# Minibinder replacements against an SMI1/KNR4 family protein

The target is an SMI1/KNR4 family protein from Bacteroidota.

Target sequence: MMWFDKFEFFDKQPGLTEPIPEDLFTKPYSETELETLNKIRNLYPEGMAPDIIEIPKEIKIPEEYVELLRYCNGGGILNGDREFGYFSMTDIREMYIAYGFPFWAPEFLPIALNGGGKFYVYDFRKEQTPSILVVSSGNIGYDDDCWGFLGNTLEEVLNNTNNIEDVLD

Starting minibinder: MDLMEELMKMKKEFNKKKSSGDLSLEDLEEFLKDFEEIVDEFKDDDFFHDFSDKDFKAMVMFFIYILNVRDEFKRRNR

Every structure and binding outcome here was predicted by computation, and none was measured.

## F56M/Y65M

This mutant scored level with the starting design, which remained the template. In binder helix 3, M56 kept the phenylalanine's packing against target Y44 and also reached P45, while M65 gave up a marginal contact with target S137. An aromatic ring did not appear essential at either position.

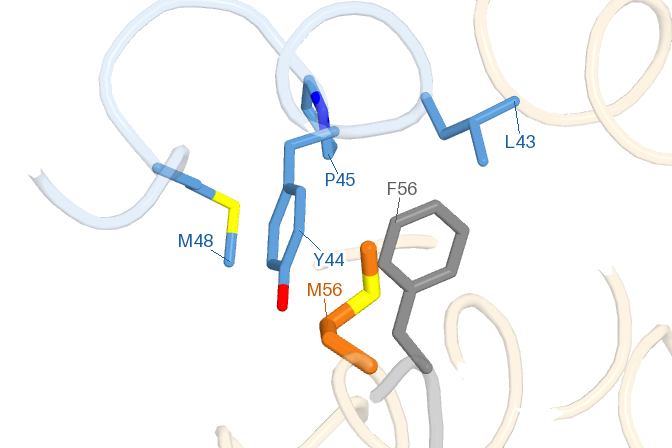
F56M beside target L43, Y44, P45 and M48, with the old side chain gray, the new one orange and target residues blue. The close-ups each come from a single predicted structure, whose polar contacts are dashed; the text counts only contacts that most of the models share.

## K54H/I64F

K54H/I64F was predicted to bind more weakly than the template. Neither residue at binder position 54 made steady contact. Binder I64 had nestled against target I40, Y99 and W104, and phenylalanine kept these and added G100. However, the pose shifted, and binder N68 traded its hydrogen bond to the target A98 backbone for one to G117. The ring may have been too bulky for this hydrophobic site.

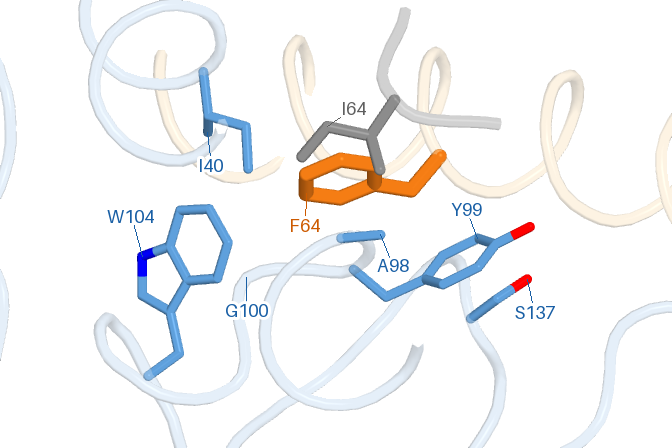
I64F with target I40, A98, Y99, G100, W104 and S137.

## V39Y/V60I

Predicted affinity held steady with V39Y/V60I, so the template stayed. In binder helix 2, Y39 hydrogen-bonded to the backbone of target L43, where valine had packed. Binder I60 added L43 to its existing partners, target Y44 and W104. Possibly offsetting this, binder K43 lost its hydrogen bond to the target N42 backbone, and binder I64 left target Y99.

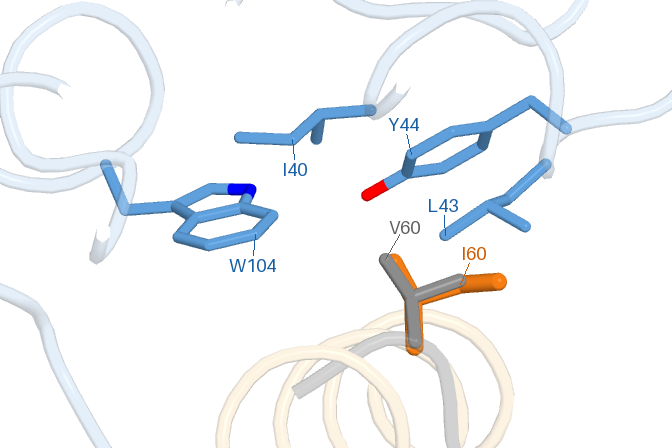
V60I among target I40, L43, Y44 and W104.

## K43L/F63L

This pair was expected to hurt binding and was dropped. Leucine at binder position 43 could not reproduce the lysine's hydrogen bond to target N42 and only grazed P45. Binder L63 still met target L43, but offered less surface than phenylalanine. Since the previous mutant lost the same hydrogen bond without a net penalty, that loss may not be the whole explanation.

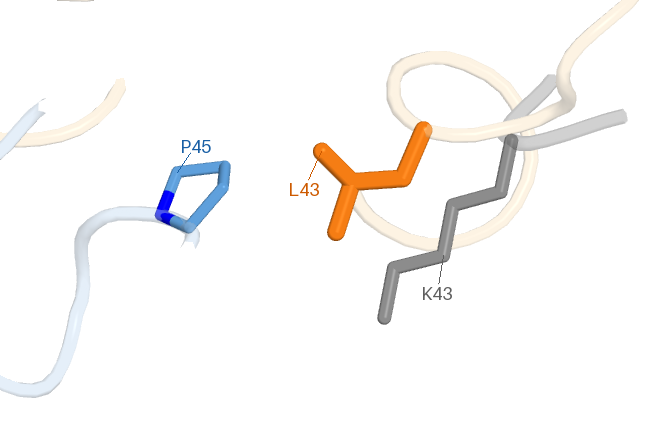
K43L near target P45, with the old binder laid onto the new pose.

## K57W/F63Y

The K57W/F63Y mutant scored below the template. Binder K57 had lain against target W104 while donating a hydrogen bond to the I140 backbone. Tryptophan packed on target Y44 and W104 but lost that bond, suggesting that a long, flexible donor suited the position better. Binder Y63 kept its contact with target L43, though the cost of its added hydroxyl could not be separated out.

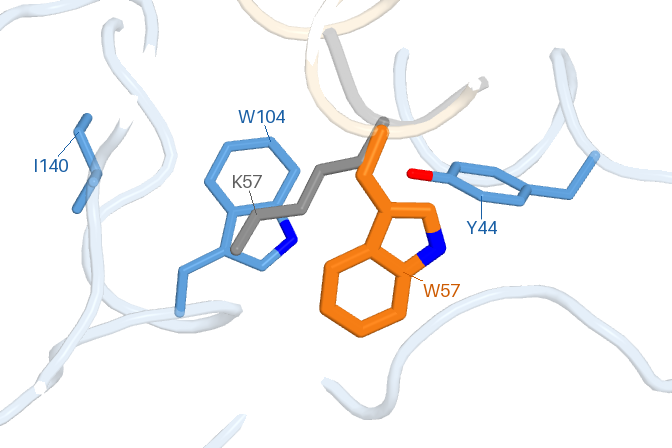
K57W with target Y44, W104 and I140.

## K43R/I64A

Predicted affinity decreased sharply with K43R/I64A, and no reliable binding arrangement emerged. Arginine preserved the charge at binder position 43, whereas alanine removed most of the side chain that had rested on target I40, Y99 and W104. Lost hydrophobic packing was the more plausible cause, but there were no trustworthy contacts to check.

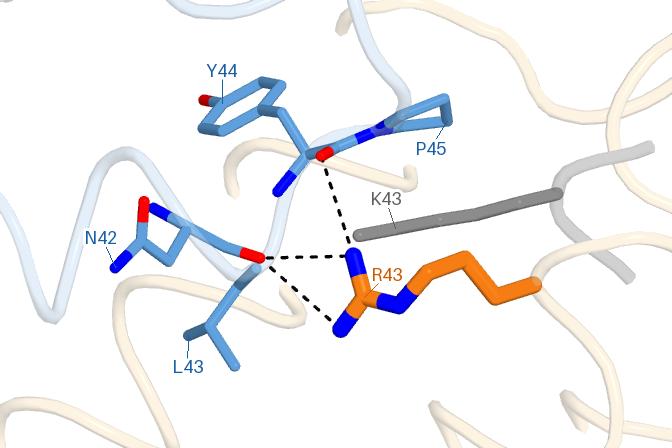
K43R with target N42, L43, Y44 and P45.

## E36W/K43E

This mutant also scored far below the template. In binder helix 2, W36 packed against target L43, which glutamate had only brushed, while the charge-reversed E43 lost the bond to target N42. A carboxylate cannot donate to a backbone carbonyl and might be unwelcome near this acidic target. The pose also moved, breaking the bond from binder N68 to target A98.

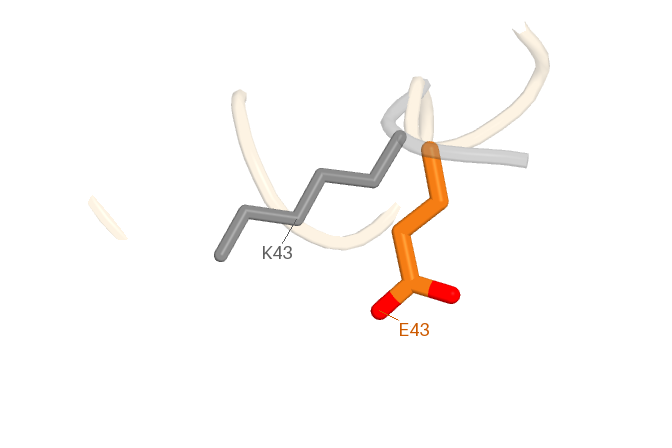
K43E, with the old binder laid onto the new pose and no target residue close enough to draw.

## F56L/V60I

F56L/V60I left predicted binding essentially unchanged and was not kept. Binder L56 extended beyond target Y44 to P45 and M48, and binder I60 again picked up target L43. Aliphatic side chains seemed compatible with this greasy patch, although broader contact brought no advantage.

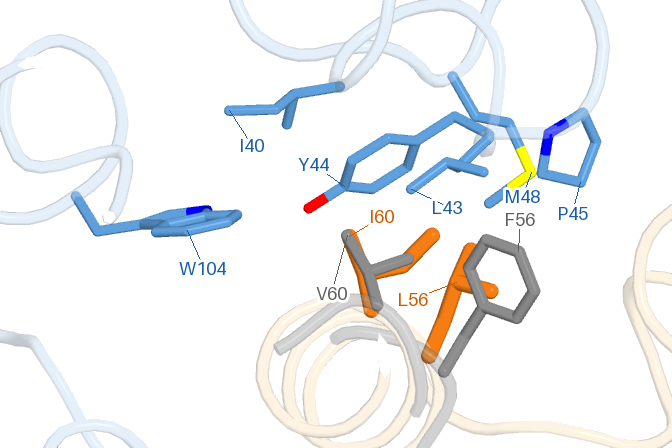
F56L and V60I against target I40, L43, Y44, P45, M48 and W104.

## F56L/F63W

Predicted affinity increased with F56L/F63W, making it the new template. Binder L56 made the same contacts as in the previous mutant, and W63 replaced phenylalanine against target L43. The pose shifted, bringing binder I64 and N68 onto target S137 and binder L67 onto target Y99, while N68 lost its bond to target A98. Because F56L had been neutral alongside V60I, the larger indole was the likelier contributor, though it was never tested alone.

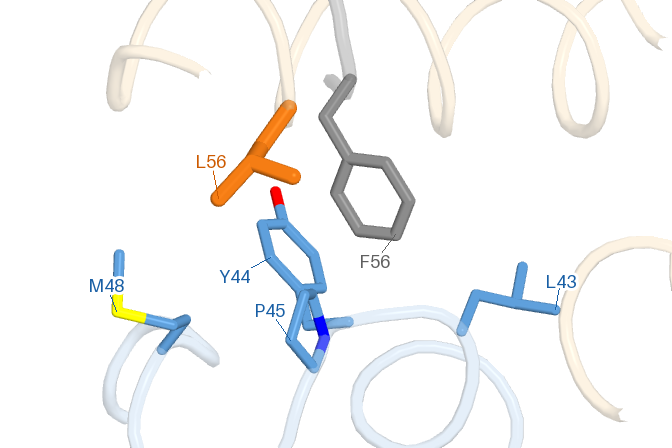
F56L beside target L43, Y44, P45 and M48.

## K57R/R75Q

K57R/R75Q was predicted to bind much more weakly than the new template and was discarded. Binder R57 stayed on target W104 but lacked the lysine's bond to the I140 backbone. Q75, further along binder helix 3, lost a faint contact with target G75 and G85 and removed a positive charge. The newly gained packing on target S137 and Y99 also disappeared, so the damage seemed to spread beyond the replaced residues.

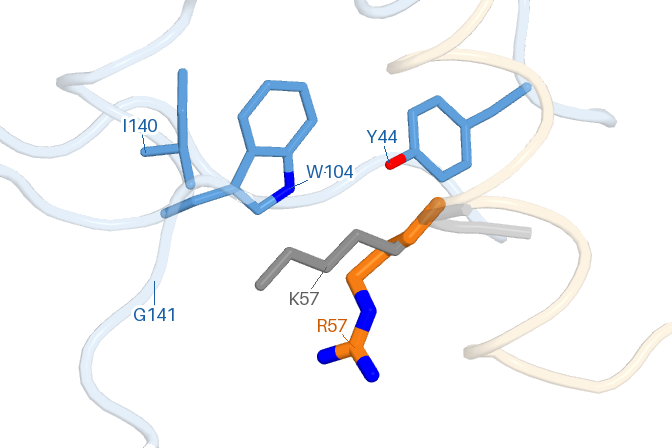
K57R with target Y44, W104, I140 and G141.

## K18H/M61S

This mutant scored above the template and took its place. In binder helix 1, H18 packed on target G116, where lysine had made no lasting contact. Binder M61 had covered target W104 and the G138–I140 loop; serine kept W104 and hydrogen-bonded to the backbone of N139 and I140. A small hydroxyl plausibly suited that loop's exposed backbone.

As the pose shifted, binder K54 formed a salt bridge with target D145, and binder K57 bonded to target N139. Predicted binding improved even though binder F35 and V39 left target L43 and binder I64 left target Y99.

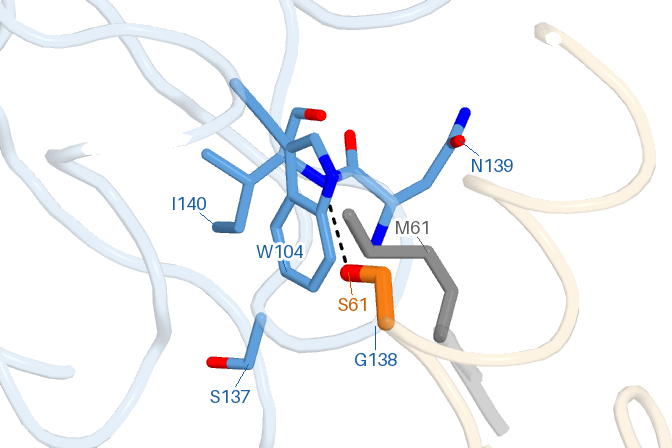
M61S with target W104, S137, G138, N139 and I140.

## S19A/S61I

S19A/S61I scored about the same as the template and was not adopted. Binder position 19 still only skimmed target G116 and E165. Binder I61 exchanged the serine's hydrogen bonds for packing on target W104 and G138. Binder K54 and K57 lost their polar links too, but binder I64 regained target Y99 and binder K11 bonded to the target G138 backbone. These gains may have compensated; serine was apparently not indispensable at 61.

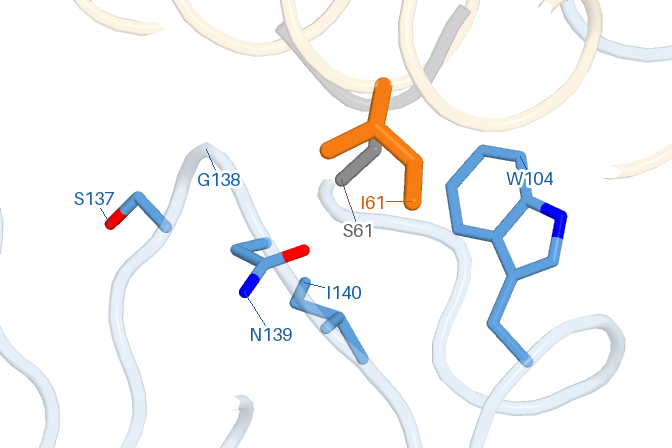
S61I with target W104, S137, G138, N139 and I140.

## K11H/K57R

K11H/K57R was predicted to bind more tightly and became the template. In binder helix 1, H11 settled on target G138, where lysine had lacked a steady partner, and N15 gained a hydrogen bond to target E165. Binder R57 gave up the bond to target N139 but kept W104 and the I140 backbone bond, adding G141 packing and a salt bridge to D143.

K57R had fared badly alongside R75Q. Its different partner replacement, or the pose adopted after K18H/M61S, could explain the reversal.

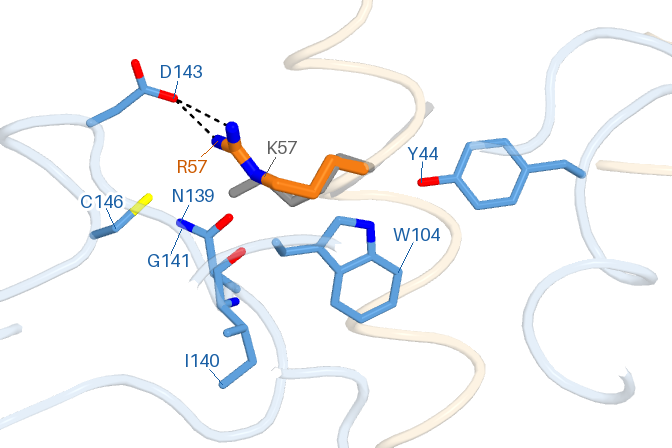
K57R with target Y44, W104, N139, I140, G141, D143 and C146.

## M10L/D46G

This pair was expected to neither help nor hurt, and the template was retained. Binder positions 10, in helix 1, and 46, in a loop, had no steady target contact before or after. Binder N15 and S19 lost their hydrogen bonds to target E165, suggesting that those bonds contributed little.

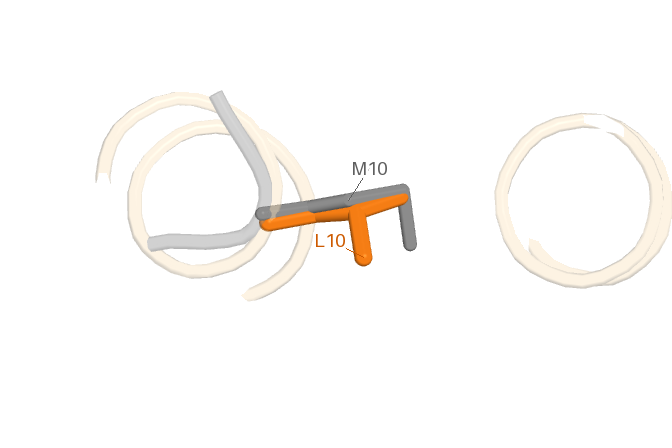
M10L, with no target residue close enough to draw.

## F42T/I64V

Predicted affinity was again about unchanged with F42T/I64V, which was not kept. Binder position 42 stayed out of the interface. Binder V64 held on to target I40 and touched Y99 in place of L43. Valine presumably preserved enough branched hydrophobic surface, unlike the earlier alanine.

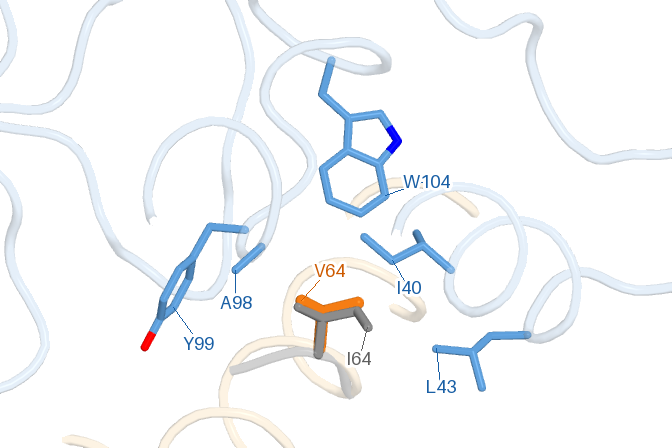
I64V with target I40, L43, A98, Y99 and W104.

## The best design and what the target wants

The best design carried K11H/K18H/F56L/K57R/M61S/F63W. It scored far above the starting design, with a confidently predicted interface.

Final sequence: MDLMEELMKMHKEFNKKHSSGDLSLEDLEEFLKDFEEIVDEFKDDDFFHDFSDKDLRAMVSFWIYILNVRDEFKRRNR

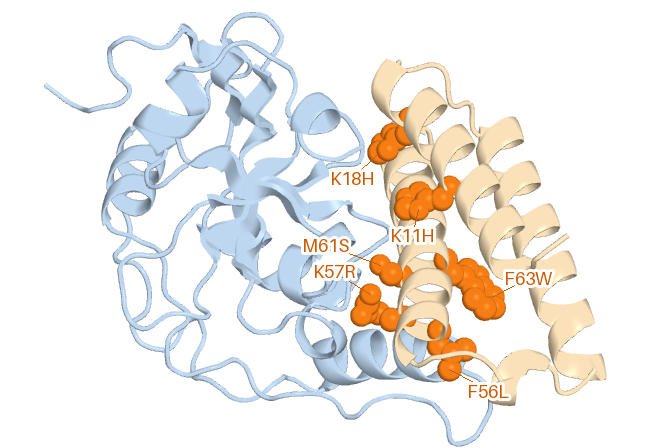
The final complex, with the target pale blue, the binder pale orange and side chains that differ from the start shown as orange spheres.

The predictions favored an interface carried by binder helix 3, with hydrophobic side chains covering target I40, L43, Y44, P45, M48 and W104. That meant leucine or a similar residue at binder position 56, valine or isoleucine at 60 and 64, and probably tryptophan at 63. Binder N68 anchored the far end at target A98 and Y99.

Along the target's S137–D145 stretch, the models favored a long, positive donor at binder position 57 and placed binder K54 against target D145. Position 61 accepted serine or isoleucine, while binder Y65 and the histidines at 11 and 18 lay against the target's glycine-rich loops.

Replacements to approach cautiously were alanine or phenylalanine at binder position 64, leucine or tyrosine at 63, tryptophan at 57, glutamine at 75, and the changes tried at 43. Each appeared in a mutant with weaker predicted binding, though always paired with another replacement.